# Side-chain replacements in a minibinder against a pyridoxamine 5'-phosphate oxidase domain protein

The target is a pyridoxamine 5'-phosphate oxidase N-terminal domain-containing protein from Bacillota.

Target sequence: MVISKEIKAVIEDSAFLTLVTVGADGTPHPIIAGKGEVIDDTVVFGIYKMEITQKNLATNINAWVVGATMNDSPEGYRLTGTAAVKDKQLIFTPTKVDALI

Starting minibinder, 93 residues: SKKEEERFKAEAAARIMFWFQLSYQILLNPKEKDKEYEKNGFAETYKKDSKYPRDIPDSIANALLKIFDESDSLSKEEIKKRLDKIVDYLLND

Backbone model:
């Protein structure tokens, strides 16, 4: 399990989450993906626009999610994993986590 | 390798976005020390990682820095409107 209670709290308390995908030319494409919901060991996003993101994921499933909060002190995590679209949702499955602070 | 370079670029983009996410929260709920710290953190991170290809334009980074510069003379509602324009750009895929 990659998403511990601490990581889940940061993901769900973030005002919005970042999602990064990579284009066919290797260019990273960071977007604001809105609020994500932690379900089991995944982060689930509703799809709003995301045309380039979905195009990228059709040829390269690698993705990154960033959560960040500034309550008493800065906290941030970068999740590394894969993403797929299913049932009008983008489902991100993490394999690794790194603290950003 | 091309995979390692690709991952390194994606991680750099993620770090820039991390600083934007923190800046959003600091500007809307400021403490004096936090504003100066986050402005400098974002500016230095953006400068360090801007040599790598990504699709965030300099005008977006400069818009955030301008909000920091003007924040003492702006209402919270005005700051949010400006930040939300940046968010809308980053939502437009």
């Amino acid at each position: 399990m990659v998403i511990s209670k601490e990581i889940k709290a940061v993901i769900e308390d973030s005002a919005f989450l970042t999602l990064v995908t990579v284009g066919a030319d290797g260019t990273p494409h960071p977007i604001i993906a809105g609020k994500g919901e932690v379900i089991d060991d995944t982060v689930v996003f509703g799809i709003y626009k995301m045309e380039i993101t979905q195009k990228n994921l059709a040829t390269n499933i690698n993705a990154w999610v960033v959560g960040a909060t500034m309550n008493d002190s800065p906290e941030g995590y970068r999740l590394t994993g894969t993403a797929a679209v299913k049932d009008k949702q983008l489902i991100f499955t993490p394999t690794k986590v790194d603290a950003l602070i | 390798s091309k995979k390692e370079e690709e991952r390194f670029k994606a991680e750099a983009a993620a770090r820039i976005m991390f600083w934007f996410q923190l800046s959003y929260q600091i500007l809307l709920n400021p403490k004096e020390k936090d504003k100066e710290y986050e402005k400098n953190g974002f500016a230095e991170t953006y400068k360090k990682d801007s040599k790598y290809p990504r699709d965030i334009p300099d005008s977006i980074a400069n818009a955030l820095l301008k909000i920091f510069d003007e924040s003492d003379s702006l209402s919270k509602e005005e700051i949010k409107k400006r930040l939300d324009k940046i968010v809308d750009y980053l939502l437009n895929d």

The site spans the target's strands and adjoining loops. Binder helix 1 lies across a largely nonpolar surface that includes target Phe16, Pro30, Ala68 and Ile101. Helix 5 meets target Ile32, a binder loop runs beside target His29, and the binder's tail reaches target Lys49 through Thr53. All structures and binding outcomes here are computational estimates, and none has been measured. Every replacement is in the binder.

Trial 1. Met17Leu alters a helix 1 residue that rests on target Thr18 and Pro30. The variant scores level with the starting design, which is retained. Leucine touches the same residues, suggesting that either nonpolar side chain can fill this space.

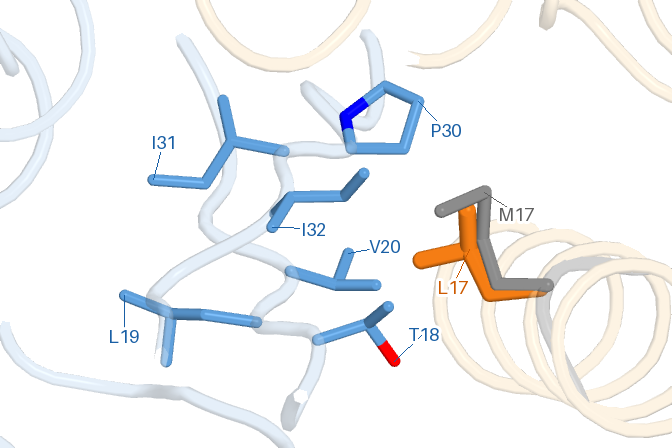
Met17Leu near target Thr18 and Pro30, with the old side chain gray, the new one orange and target residues blue. These views use one predicted model apiece and draw its polar contacts as dashes; some don't hold up in repeat predictions, and the text doesn't count them.

Trial 2. Gln25Asn shortens a helix 1 side chain that lies against target Thr69 and Met70 and hydrogen-bonds to the backbone of Ala68 and Met70. Predicted affinity is essentially unchanged, and glutamine stays. Asparagine keeps only the packing against Met70, so those hydrogen bonds appear to add little.

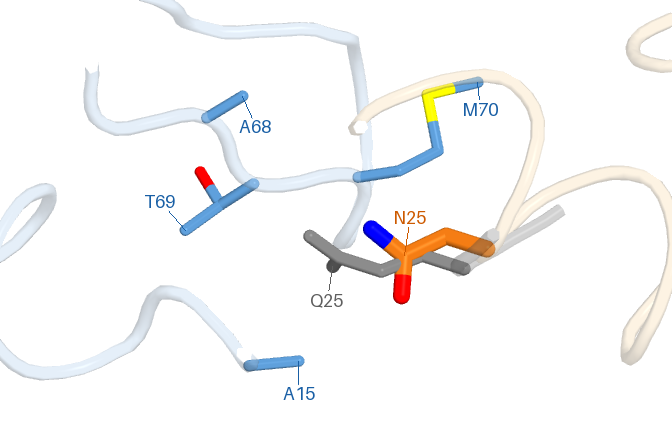
Gln25Asn near target Ala68, Thr69 and Met70.

Trial 3. Val87Ser replaces a helix 5 residue in contact with target Phe16 and Ile32. Predicted affinity decreases, so valine is kept. Serine only grazes Ile32, and the backbone hydrogen bond between binder Leu90 and target Ile32 disappears. A small polar group probably covers this hydrophobic patch poorly.

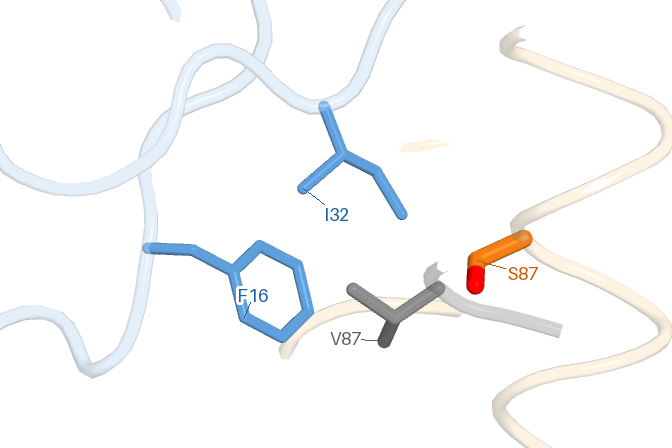
Val87Ser with target Phe16 and Ile32.

Trial 4. Phe18Ile exchanges a helix 1 ring that sits among target Val66, Ala68, Gly76, Leu100 and Ile101. The variant scores far below the starting design and is set aside. Isoleucine reaches neither Gly76 nor Ile101. Hydrophobicity alone seems insufficient in a pocket that suits the length and flat shape of phenylalanine.

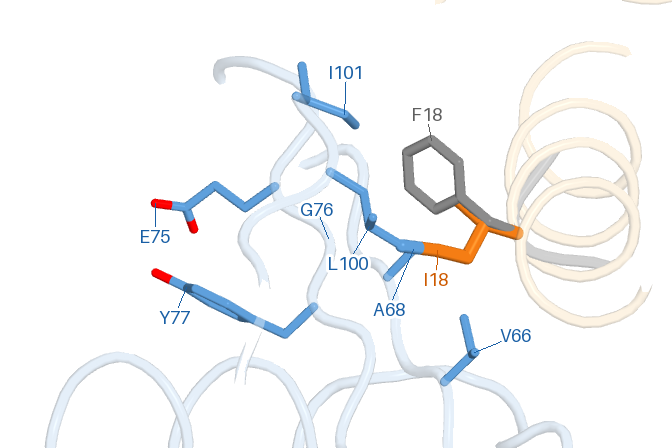
Phe18Ile among target Val66, Ala68, Gly76, Leu100 and Ile101.

Trial 5. Asp34Tyr changes a helix 2 residue that only brushes target Met70. Predicted affinity increases, making this the best design so far. Tyrosine lies against Met70 and hydrogen-bonds to the backbone of target Met70 and Asn71. Binder Lys33 also gains a salt bridge to target Asp72, and binder Trp19 meets target Ile101. The benefit may come from how this whole region settles against the target, and need not rest on the tyrosine's own bonds.

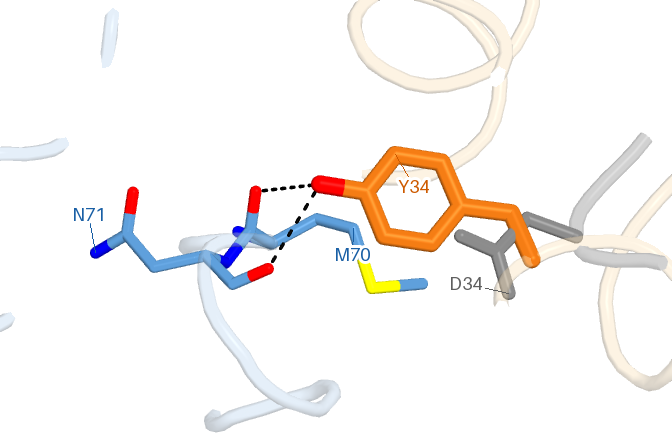
Asp34Tyr beside target Met70 and Asn71.

Trial 6. Trp19Leu replaces the helix 1 ring that now touches target Ile101. This variant scores below the best design so far, and tryptophan stays. Leucine makes no consistent contact with the target, probably because it is too short to span the gap.

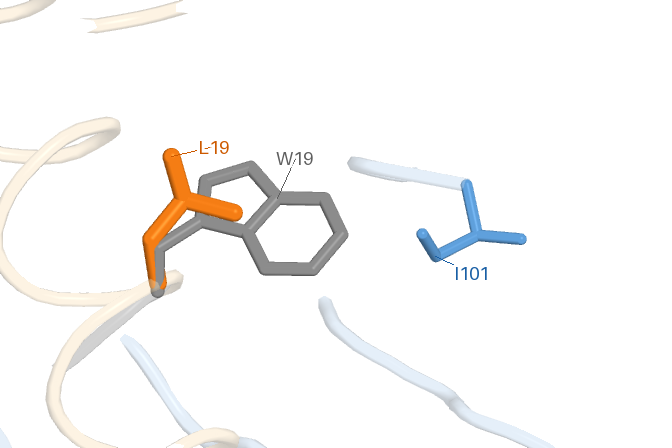
Trp19Leu with target Ile101.

Trial 7. Ile56Arg alters a loop residue that leans on target Pro30. Predicted affinity decreases, and isoleucine is retained. Arginine touches target His29 and Pro30 and hydrogen-bonds to the Pro30 backbone, but binder Trp19 and Phe20 lose contact with target Ile101 and Ile32, respectively. The new bond may not repay the lost packing and the cost of placing a charge against a nonpolar surface.

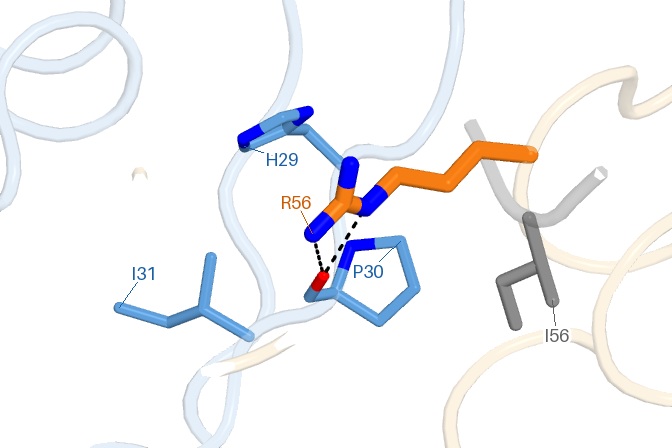
Ile56Arg near target His29, Pro30 and Ile31.

Trial 8. Tyr34Val exchanges the helix 2 tyrosine that engages target Met70 and Asn71. The result is a large decrease in predicted affinity, so tyrosine remains. Valine has no lasting target contact, and the binder's Lys33 salt bridge and Trp19 packing both vanish. Because valine branches close to the backbone and is poorly suited to helices, it may unsettle its neighbors as well.

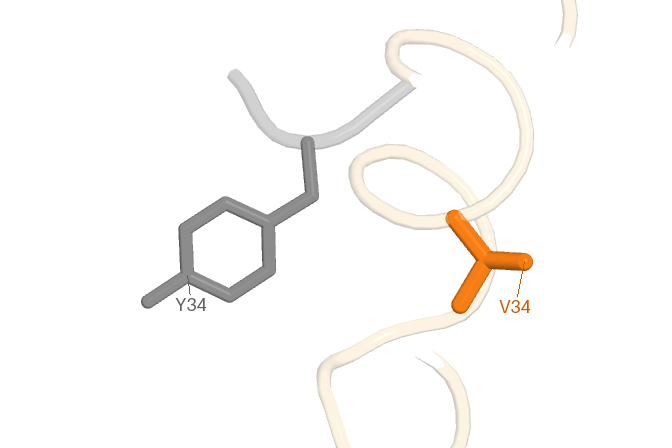
Tyr34Val, with the old binder laid onto the new pose and no target residue near enough to draw.

Trial 9. Leu90Thr changes a helix 5 residue that lies against target Ile32 and shares a backbone hydrogen bond with it. The variant scores below the best design so far and is dropped. Threonine still bonds to the Ile32 backbone, but its packing shifts to target Ile31. Leucine's larger nonpolar side chain probably covers Ile32 better.

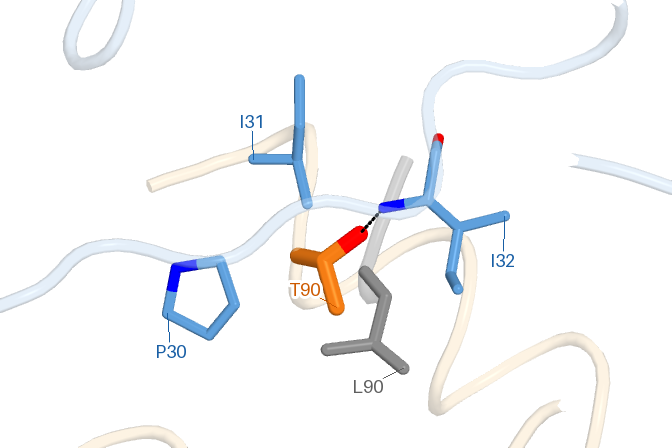
Leu90Thr near target Pro30, Ile31 and Ile32.

Trial 10. Phe18Arg replaces the helix 1 ring lodged between target Ala68, Gly76, Leu100 and Ile101. Predicted affinity decreases sharply, and phenylalanine is kept. The variant cannot be placed reliably on the target, so its contacts are unknown. Burying a charge in this nonpolar pocket is the likely difficulty.

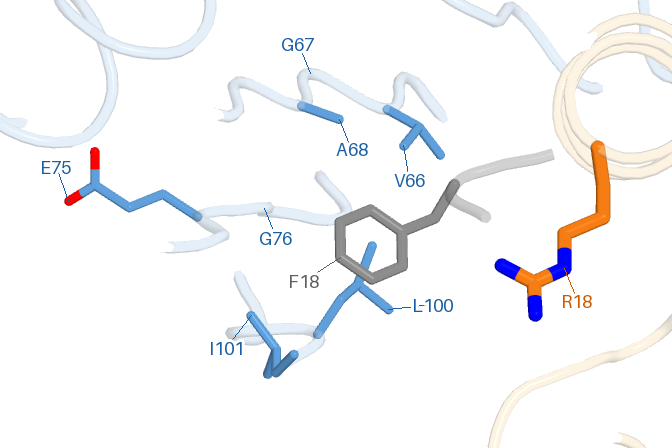
Phe18Arg laid onto the earlier design's pose, among target Val66, Ala68, Leu100 and Ile101.

Trial 11. Arg54Pro alters a loop residue in marginal contact with target Thr27 and Pro28. The variant scores above the best design so far and takes its place. Proline settles against target Pro30, although binder Arg15 loses a hydrogen bond to the backbone of target Leu100. The gain may reflect closer nonpolar packing or a more favorable loop shape.

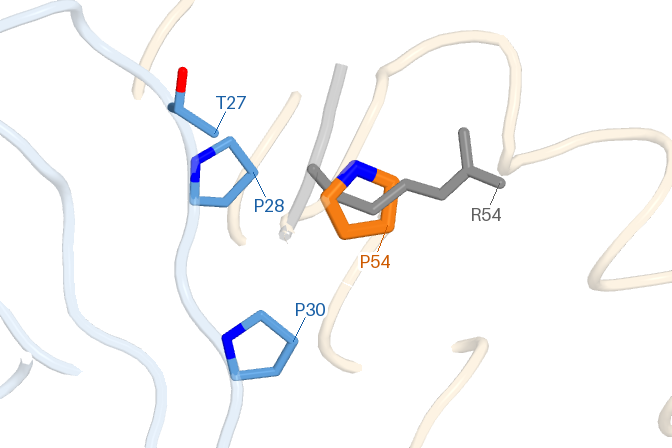
Arg54Pro beside target Thr27, Pro28 and Pro30.

Trial 12. Met17Arg changes the helix 1 residue that covers target Thr18 and Pro30. It scores far below the best design so far, and methionine stays. No dependable model of the complex emerges. Since leucine is tolerated here, the position seems to need a nonpolar side chain of moderate size.

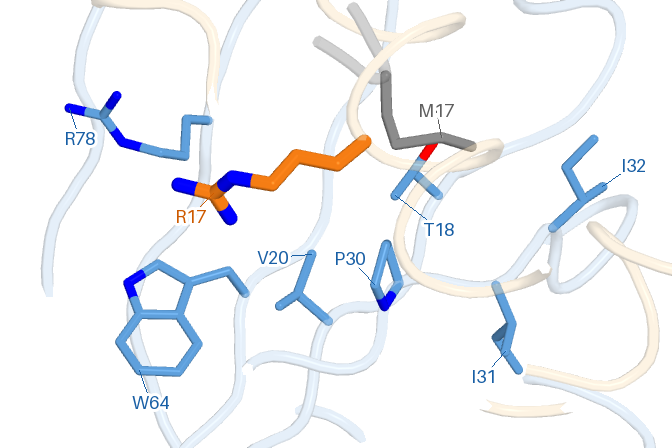
Met17Arg laid onto the earlier design's pose, near target Thr18, Val20, Pro30 and Arg78.

Trial 13. Pro53Val replaces a loop residue that only skims target Thr27 and Pro28. Predicted affinity increases, and Val53 is carried forward with Tyr34 and Pro54. Valine fits against target Pro28 and Pro30, while binder Pro54 leaves Pro30. In helix 1, Ala13 gains contact with target Val20 and Pro30, and Glu11 forms a salt bridge with target Arg78. Better coverage of the target prolines plausibly helps, as may the adjustments along the helix.

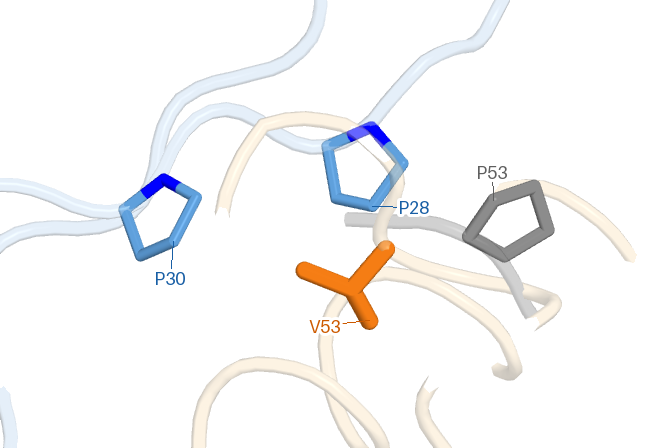
Pro53Val with target Pro28 and Pro30.

Trial 14. Gln25Ser shortens the helix 1 glutamine that hydrogen-bonds to the backbone of target Ala68 and Met70. The variant scores about the same as the best design so far and is not adopted. Serine scarcely reaches Met70. As with asparagine, the glutamine's bonds look dispensable, perhaps because water can satisfy the same groups.

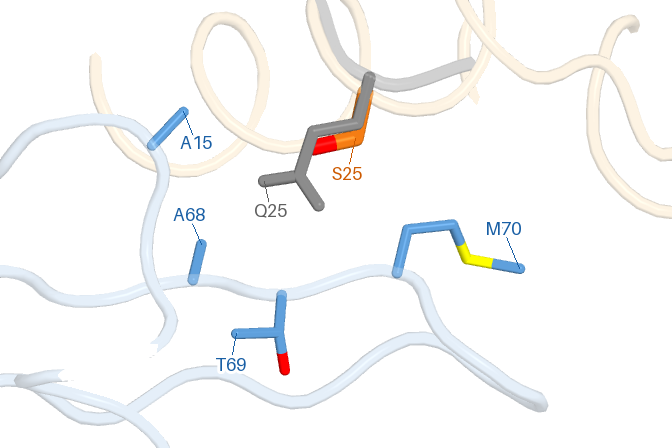
Gln25Ser near target Ala68, Thr69 and Met70.

Trial 15. Pro54Lys exchanges the loop proline, which now rests on target Thr27. Predicted affinity holds roughly steady, and proline is retained. Lysine finds no regular partner, and binder Val53 loses target Pro28 while binder Phe20 regains target Ile32. With Val53 covering target Pro30, the identity of binder residue 54 may matter less.

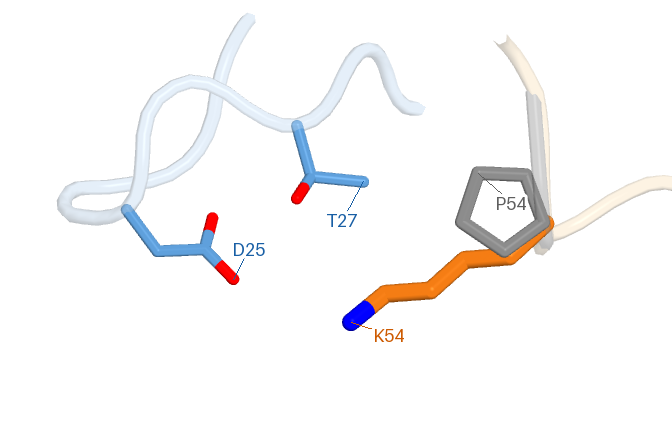
Pro54Lys near target Asp25 and Thr27.

Trial 16. Asp93Ser alters the binder's C-terminal residue, which hydrogen-bonds to target His29, Thr53 and the backbone of Glu51 through Thr53. There is no appreciable change in predicted affinity, and aspartate stays. Serine makes only a backbone hydrogen bond to His29, and binder Asn92 loses its bond to target Lys49. Polar contacts at a mobile chain end may contribute less than a static model suggests.

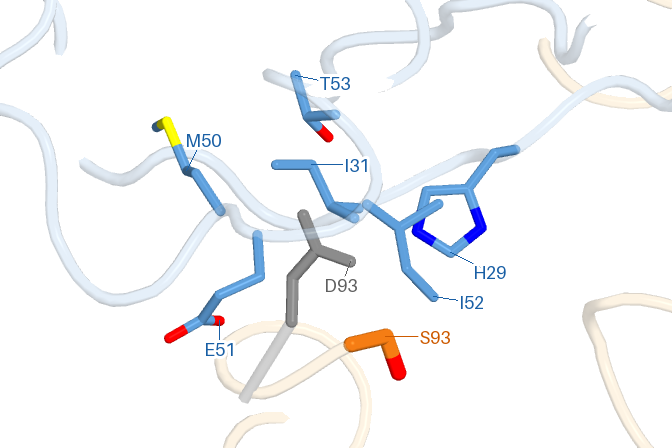
Asp93Ser near target His29, Glu51, Ile52 and Thr53.

Trial 17. Tyr34Asn replaces the helix 2 ring that lies on target Met70 and bonds to the backbone of Met70 and Asn71. The variant scores on a par with the best design so far, which is retained. Asparagine, like valine, makes no persistent target contact, so direct contacts do not explain their different outcomes. Here the binder's Lys33 salt bridge and Trp19 packing survive, which may matter more, although the loop replacements made since the valine trial could also cushion the loss.

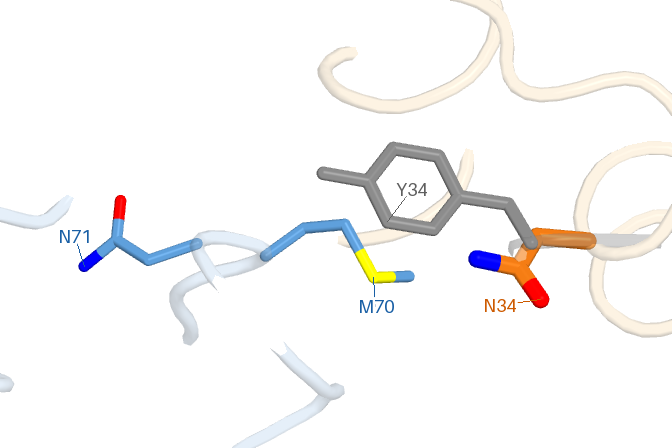
Tyr34Asn beside target Met70 and Asn71.

The best design overall is Asp34Tyr/Pro53Val/Arg54Pro, from trial 13. It scores far above the starting design, and its interface is predicted with confidence.

Final sequence: SKKEEERFKAEAAARIMFWFQLSYQILLNPKEKYKEYEKNGFAETYKKDSKYVPDIPDSIANALLKIFDESDSLSKEEIKKRLDKIVDYLLND

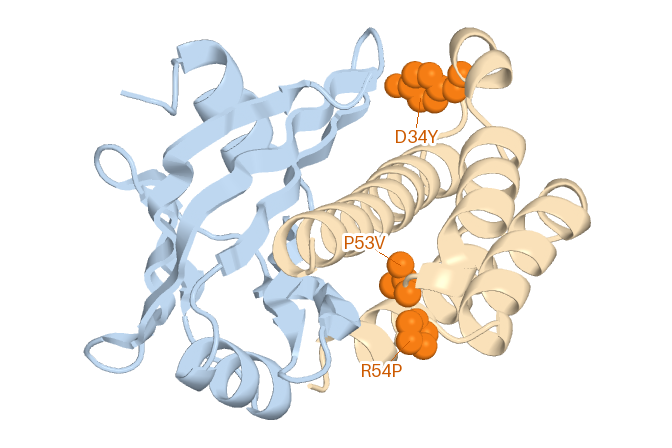
The final complex, with the target pale blue, the binder pale orange and the side chains of Asp34Tyr/Pro53Val/Arg54Pro as orange spheres.

For this target, the predictions favor well-fitted nonpolar side chains. In binder helix 1, these are phenylalanine at 18 in the pocket by target Ala68 and Ile101, methionine or leucine at 17 over target Thr18 and Pro30, and tryptophan at 19 reaching Ile101. In helix 5, Val87 and Leu90 cover the patch formed by target Phe16 and Ile32. In the binder loop, Val53 and Ile56 cover the surface around target Pro30, and with Val53 present, either proline or lysine serves at 54.

At binder position 34, the predictions favor tyrosine, with asparagine comparable in the final design; both accompany a salt bridge from binder Lys33 to target Asp72. The hydrogen bonds of binder Gln25 and Asp93 appear to matter little. The binder replacements to avoid, judged by predicted affinity, are above all arginine at 17 or 18, isoleucine at 18 and valine at 34, followed by leucine at 19, arginine at 56 and small polar residues at 87 or 90.